Reading a nanobody interface with 5-formyltetrahydrofolate cyclo-ligase

The target is 5-formyltetrahydrofolate cyclo-ligase, a folate metabolism enzyme, from Phaeovibrio sulfidiphilus. The site is a mostly helical surface with neighbouring loops, and the binder is a 117-residue nanobody.

Target sequence: MDKTGLRRLLRARRRTFCADHGEAAARALVPFALERFAPQGAGAVVAGYWPIPGEVDPRPLMRALEDRGYRLALPVIRDPGSSLGFRAWTFGDILEAGPCGALEPPATAQAVVPDHVLVPLLGFDRTGGRLGQGGGYYDRTLEALAGAGGQEVRTLGLAFSCQQVEGLPMEPHDRRLEAVATECGLFDCGETFLKAGAE

Starting nanobody: QVQLQESGGGLVQAGGSLRLSCKASGISLRLHLVTWYRQAPGKERELVALIAPGGYTDTVDSVKGRFTISRDNVQNTVYLEMNNLKPEDTAVYYCNAFRSIGLVSYWGQGTQVTVSS

Folding the sequences together gives this model.
């Protein structure tokens, strides 16, 4: 099955699961996800996302991270096909429609560079392979963050357990996730970054 | 044959307490995400509390501090302790057990909780 057919299948599976179990699963994954974070955030920045229908809602996790002293951010789409920017955001702040209609922090919010990125996805495998919506935003964003010469950004995919597949068709340029949290556990994918970088 | 059986509902005055039970046969609840939902007449079903396979528990804000969820693995039963009940807690309460392997979900038939003022 090609990527287009797989995206359609996984999108439908995710939607059905989310309708029945999404809120419970989003809460249940929090303790597993928190294993990837220090007990005290010390002002480190976590970029979440504003969920679209069917996605894991990251807000229970984002609240727990804020309670640990992490600062929060949300993505901004500047141009179609470019990498994401990020702006500071906290619960209670307003969101505005961006150029592509997605909700984002207003232009007056501080631009930030995240230390951690929460990554939405359609599918994942045991090696940290992920299948996104097809726009490539997160692949380009993670590449841009690594290429900036700063500290390596930490990644955590958020998924329902039903989104796991045995193997994803990965291209040489696709970025792998360090870990994926689901309502059933944390998948540590740590061996793949050095190999992917060397190839 | 998998069955979930809720019990412990009934009529209680405001400020009172009830303990709901969700007893399973045919599955082990310790391996499932077990969730209590409730549905009042004319309203959508809403999440109340959950207990995950590893013992993590959570409750929604409207019942936090009043409701406690727990699991007895020997009895294969999940409990919902409901204290300081209010008329807005009146609903049919349902137990759901979900396990990601096979995407299998089981529902009980529900138990009525009625809180009079």
């Amino acid at each position: 099955m090609d990527k287009t057919g797989l995206r359609r299948l996984l999108r439908a599976r995710r939607r059905t699961f989310c309708a029945d179990h999404g809120e419970a699963a989003a809460r249940a994954l929090v303790p597993f996800a928190l294993e990837r974070f220090a007990p005290q955030g010390a002002g480190a920045v976590v970029a979440g996302y504003w969920p679209i229908p069917g996605e894991v809602d990251p807000r229970p996790l984002m609240r727990a991270l804020e309670d640990r002293g992490y600062r929060l951010a949300l993505p901004v789409i500047r141009d179609p096909g470019s990498s994401l920017g990020f702006r500071a955001w906290t619960f209670g702040d307003i969101l505005e429609a961006g150029p592509c209609g997605a909700l984002e922090p207003p232009a007056t919010a501080q631009a930030v560079v995240p230390d951690h990125v929460l990554v939405p996805l359609l599918g994942f495998d045991r090696t940290g392979g992920r299948l996104g919506q097809g726009g490539g935003y997160y692949d380009r964003t993670l590449e841009a963050l690594a290429g900036a010469g700063g500290q390596e950004v930490r990644t955590l995919g958020l998924a329902f357990s039903c989104q796991q597949v045995e193997g994803l068709p990965m291209e040489p340029h696709d970025r792998r996730l360090e870990a994926v949290a689901t309502e059933c556990g944390l998948f540590d994918c740590g061996e793949t970054f050095l190999k992917a970088g060397a190839e | 044959q998998v069955q979930l059986q809720e019990s412990g509902g009934g009529l209680v005055q405001a400020g009172g307490s009830l303990r709901l039970s969700c007893k399973a046969s045919g599955i082990s609840l310790r391996l499932h995400l077990v969730t209590w939902y409730r549905q009042a007449p004319g309203k959508e079903r809403e999440l109340v509390a959950l207990i995950a396979p590893g013992g993590y528990t959570d409750t929604v804000d409207s019942v936090k501090g009043r409701f406690t969820i727990s699991r007895d693995n020997v009895q294969n039963t999940v409990y919902l302790e409901m204290n300081n009940l209010k008329p807005e807690d009146t609903a049919v309460y349902y137990c759901n057990a979900f396990r990601s392997i096979g995407l299998v979900s089981y529902w009980g038939q529900g138990t009525q909780v009625t809180v009079s003022s």

Numbering runs sequentially along each chain, without an antibody scheme. The site spans target residues from Arg13 to Phe32, plus Ser161, Cys162, Gln164, Glu183, Cys184, Ala198 and Glu199. All structures and binding outcomes here are computed, and none has been measured. Every change is in the nanobody, and each variant is compared with the baseline, the best design up to that point.

F98P+S100T alters CDR3, where Phe98 rests against the target's Phe17 and His21, and Ser100 grazes its Ser161, Glu183 and Cys184. Predicted affinity is essentially unchanged. Pro98 keeps both partners and Thr100 stays peripheral. Nanobody Asn96 and Ser105 gain hydrogen bonds to His21 while Leu103 loses the target's Cys162, so gains and losses may cancel. The baseline stays.

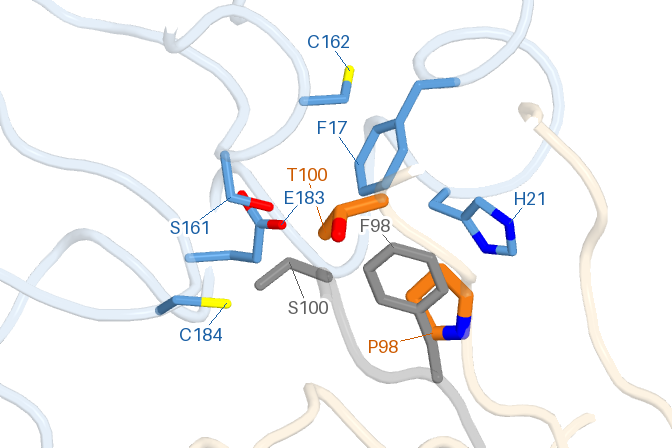
F98P+S100T near target Phe17, His21 and Ser161, with old side chains gray, new ones orange and target residues blue. The close-ups each come from a single predicted structure, whose polar contacts are dashed; only those that persist from model to model count as bonds in the text.

D58Y replaces the CDR2 aspartate that forms a salt bridge with the target's Arg27. This variant is predicted to bind much more weakly. Tyr58 lies against Arg27 and hydrogen-bonds to it, but nanobody Leu50 loses contact with that arginine. A neutral ring is apparently a poor substitute for an opposite charge.

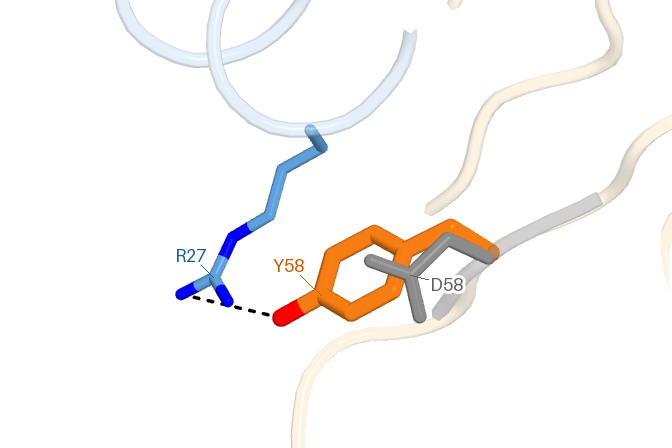
D58Y beside target Arg27.

L103G removes a CDR3 side chain that sits against the target's Arg13 and Cys162. The prediction hardly moves, so leucine stays. Gly103 makes no consistent contact, but nanobody Ser100 now meets the target's Cys184, which may offset the loss.

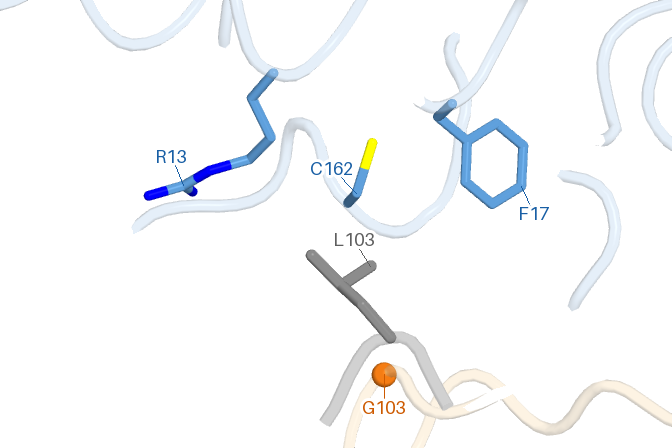
L103G with target Arg13, Phe17 and Cys162.

D58S puts a small polar residue in place of the aspartate paired with target Arg27. The nanobody is far less likely to bind, by the model. No reliable pose emerges, so there are no new contacts to interpret, but tyrosine and serine both remove the negative charge, a plausible shared cause.

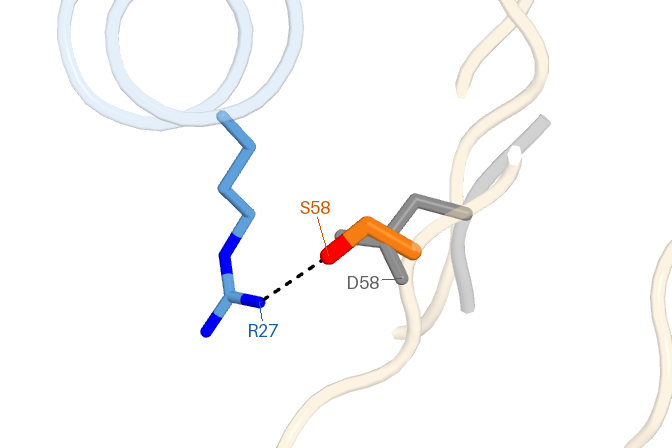
D58S next to target Arg27.

F98V+S100G shrinks both Phe98, which contacts target Phe17 and His21, and Ser100, which skims Ser161, Glu183 and Cys184. The pair comes out ahead in the prediction and becomes the baseline. Val98 holds the same partners, and Gly100 lightly touches the surrounding surface. Nanobody Leu47 gains target Arg27, and Leu103 gains Phe17. Less bulk may let the loop settle better, although neither change can be credited alone.

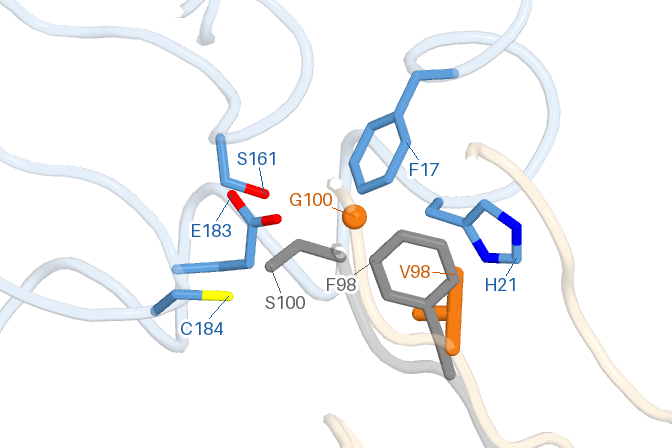
F98V+S100G with target Phe17, His21, Ser161, Glu183 and Cys184.

L103G is now applied to this baseline, where Leu103 touches target Arg13, Phe17 and Cys162. Predicted affinity falls. Gly103 only brushes Phe17 and Cys162. The leucine probably matters more in the remodelled loop, where it has an extra partner and Ser100 is no longer there to compensate. A change's effect can depend on its neighbours.

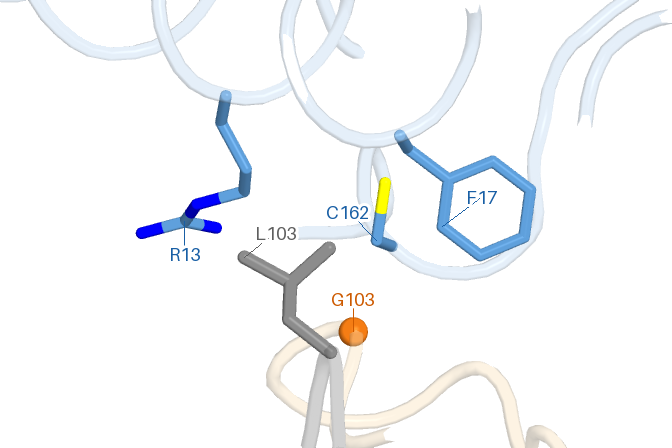
L103G in the Val98/Gly100 loop, with target Arg13, Phe17 and Cys162.

P53R changes a CDR2 proline that makes only glancing contact with the target's Phe32 and Glu183. It is expected to enhance affinity and is carried forward into the baseline. Arg53 lies against target Cys184, so the longer side chain seems to reach surface that proline cannot. Its charge may also suit the acidic residues nearby, though no salt bridge appears.

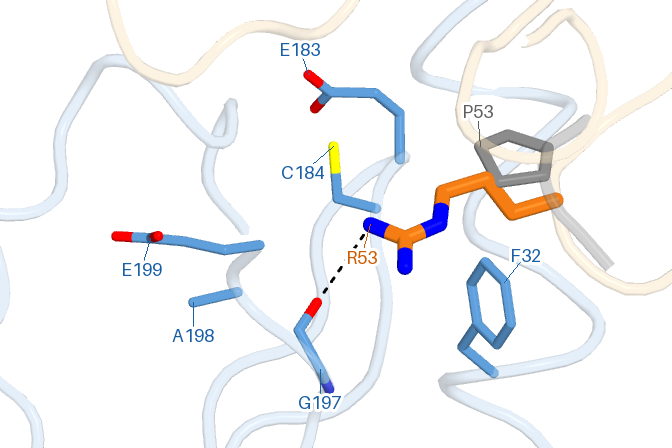
P53R with target Phe32, Glu183, Cys184 and Glu199.

S105P affects a CDR3 serine that just reaches target His21. Predicted affinity drops sharply. Pro105 sits more fully against His21, but nanobody Leu103 loses target Arg13, and Gly100 loses the backbone hydrogen bond it makes to target Ser161 in the current baseline. Proline may distort the loop, and it also removes the serine's hydroxyl.

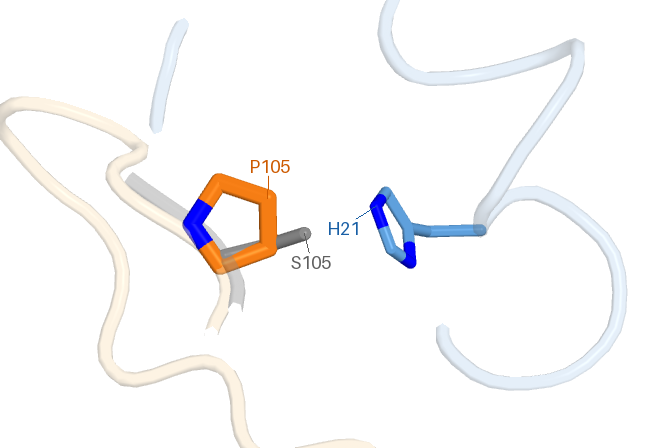
S105P beside target His21.

V98F+R99Y restores phenylalanine where Val98 contacts target Phe17 and His21, and replaces Arg99, which has no regular partner on the target. The variant comes out far behind in the prediction. Phe98 touches the same two residues and Tyr99 finds no steady contact, while the nanobody's Leu47 contact with Arg27 and Gly100 bond to Ser161 disappear. The larger ring may shift the loop, but the change at 99 could also be responsible.

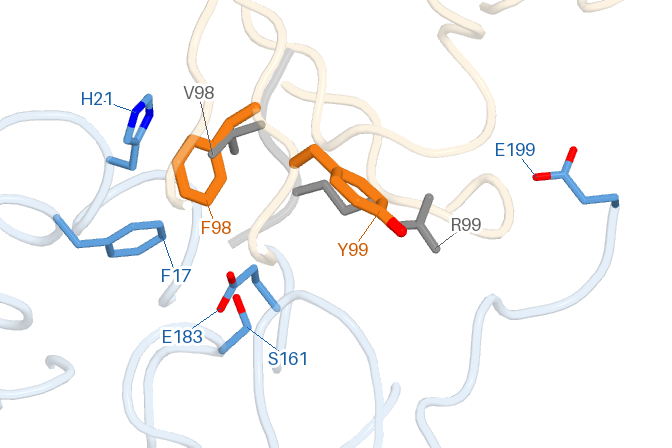
V98F+R99Y with target Phe17, His21, Ser161, Glu183 and Glu199.

S105V swaps the serine at the edge of target His21 for a branched, nonpolar residue. By the model, binding is much less likely. Val105 gains contact with His21 and nothing else is visibly lost, so the contacts do not explain the result. Taken with proline, it suggests that this position prefers something small and polar.

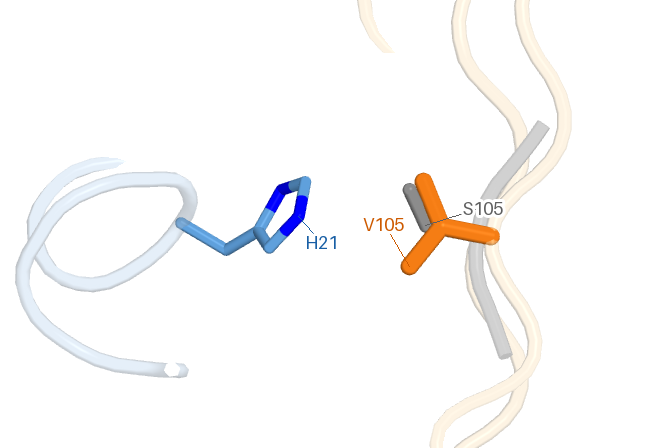
S105V next to target His21.

L103F enlarges the leucine that now rests on target Arg13 and Cys162. The variant is about level with the baseline in the prediction and is not kept. Phe103 has the same two partners, so either hydrophobic side chain seems able to cover this patch.

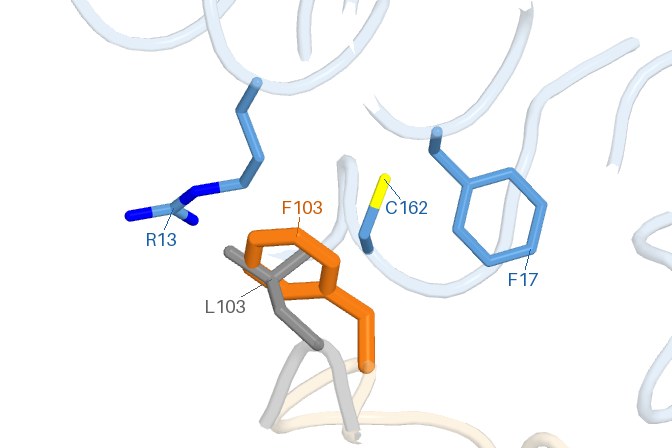
L103F with target Arg13, Phe17 and Cys162.

V98T exchanges a methyl for a hydroxyl on the valine lying against target Phe17 and His21. The nanobody is predicted to bind more weakly. Thr98 only grazes Phe17 and loses His21, and nanobody Leu47 slips off target Arg27. Because threonine and valine are nearly the same shape, these rings probably favor a nonpolar partner.

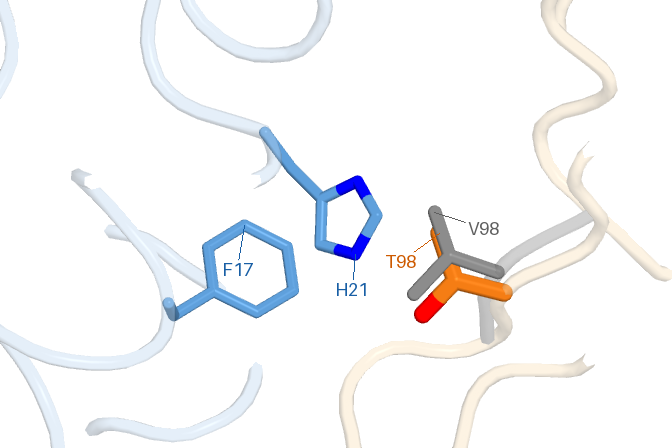
V98T facing target Phe17 and His21.

D58T+T59I replaces the aspartate bridged to target Arg27 and the adjacent threonine, which touches Arg27 only lightly. Together they are expected to reduce affinity. Thr58 rests on Arg27 without the charge pairing, and Ile59 has no stable contact. CDR2 appears to slide: its Ala52 and Tyr56 gain target Phe32, and Tyr56 hydrogen-bonds to Glu35. Meanwhile Tyr56 leaves target Ala28, Leu50 leaves Arg27, and framework Tyr37 loses its hydrogen bond to the target's Asp20 backbone. The new contacts may soften the loss of the salt bridge, but the two changes cannot be separated.

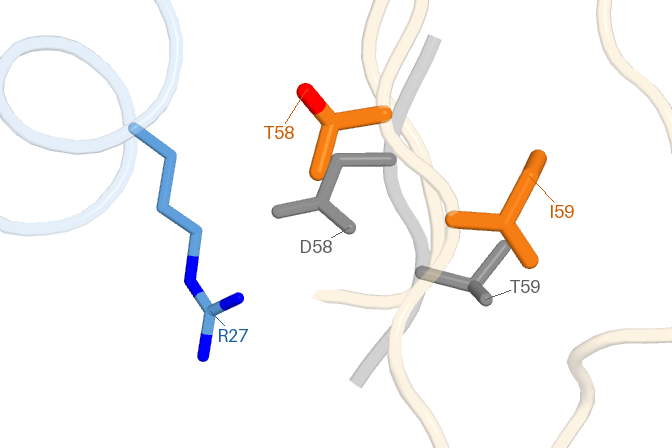
D58T+T59I beside target Arg27.

I101V trims a CDR3 isoleucine that contacts target Gln164. Predicted affinity stays about where it was, and isoleucine is retained. Val101 gives up Gln164 and merely skims target Ser161, suggesting that the Gln164 contact contributes little.

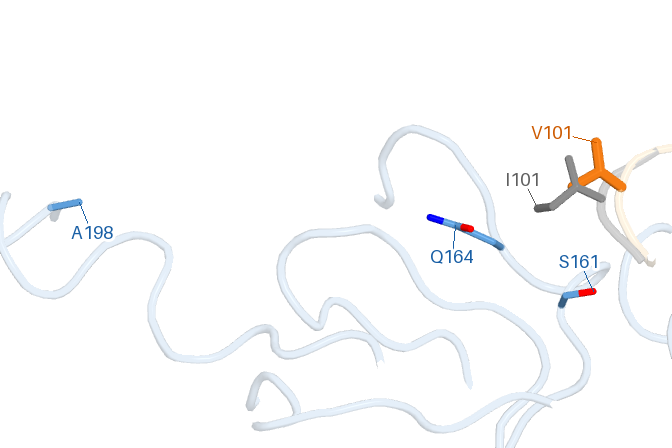
I101V with target Ser161, Gln164 and Ala198.

G100R adds a long, charged side chain to the glycine whose backbone hydrogen-bonds to target Ser161. The prediction puts it far behind. Arg100 reaches target Cys184, but the Ser161 bond is gone and nanobody Leu47 loses target Arg27. Making room for arginine probably pushes the loop away from its close approach.

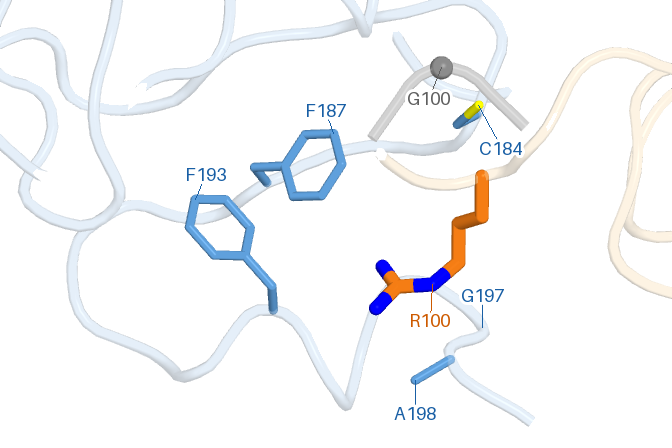
G100R with the old binder laid onto the new pose, near target Cys184, Phe187 and Phe193.

Y56R replaces the CDR2 tyrosine that covers target Ala28 and Pro31. A large fall in affinity is predicted. The model finds no dependable pose, so the explanation is tentative: a flat ring suits this nonpolar stretch of helix, while arginine would bring a positive charge close to the target's Arg27.

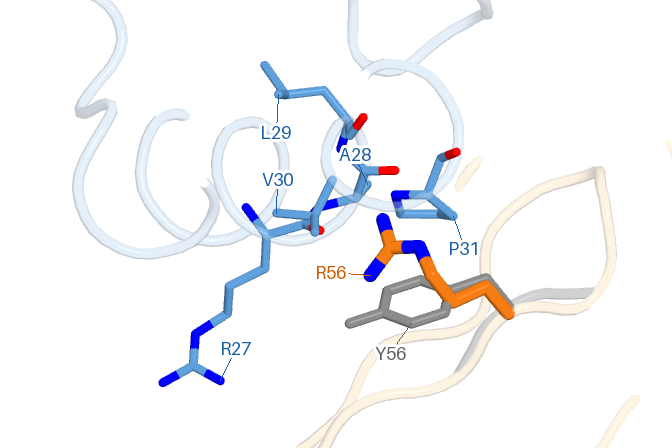
Y56R laid onto the earlier design's pose, with target Arg27, Ala28 and Pro31.

N96P changes an asparagine at the base of CDR3 that has slight contact with target His21. This variant is less likely to bind, by the model. Nanobody Pro96, Ser105 and Trp107 all lie against His21, but Leu47 loses target Arg27. Proline lacks a backbone NH and may disturb the strand, tilting the nanobody toward His21 at a cost elsewhere.

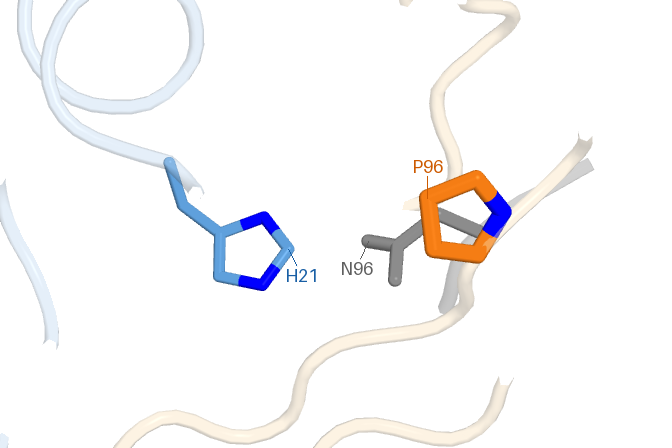
N96P beside target His21.

The best design overall is the starting nanobody with P53R+F98V+S100G. It is predicted to bind much more tightly than the start, and its interface is modelled with confidence.

Final nanobody: QVQLQESGGGLVQAGGSLRLSCKASGISLRLHLVTWYRQAPGKERELVALIARGGYTDTVDSVKGRFTISRDNVQNTVYLEMNNLKPEDTAVYYCNAVRGIGLVSYWGQGTQVTVSS

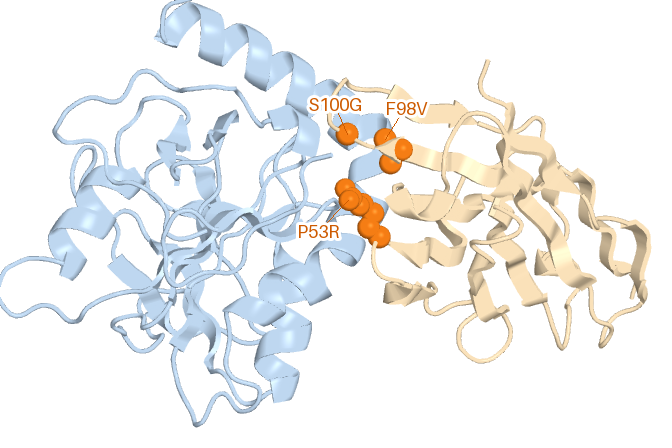
The whole final complex, with the target pale blue, the nanobody pale orange and the side chains that differ from the start as orange spheres.

On the target's helix, the predictions favor a negative charge at nanobody position 58 to pair with Arg27, and tyrosine at 56 over Ala28 and Pro31. Nanobody Leu33, Leu47, Leu50 and Ala52 supply nonpolar contact around target Ala24 and Ala28, and Tyr37 bonds to the Asp20 backbone, though none of these five was varied. Arginine at 53 is favored over proline, and reaches target Cys184.

In CDR3, the predictions favor a compact nonpolar residue at 98 against target Phe17 and His21, together with glycine at 100, whose backbone can meet Ser161. Position 103 takes leucine or phenylalanine against target Arg13 and Cys162, and 101 tolerates isoleucine or valine. They argue against neutralizing nanobody Asp58, putting arginine at 56 or 100, making 98 polar, or stripping 103 to glycine in the final loop. Ser105 and Asn96 are best left small and polar, since every nonpolar replacement tried there adds contact with target His21 yet lowers predicted affinity.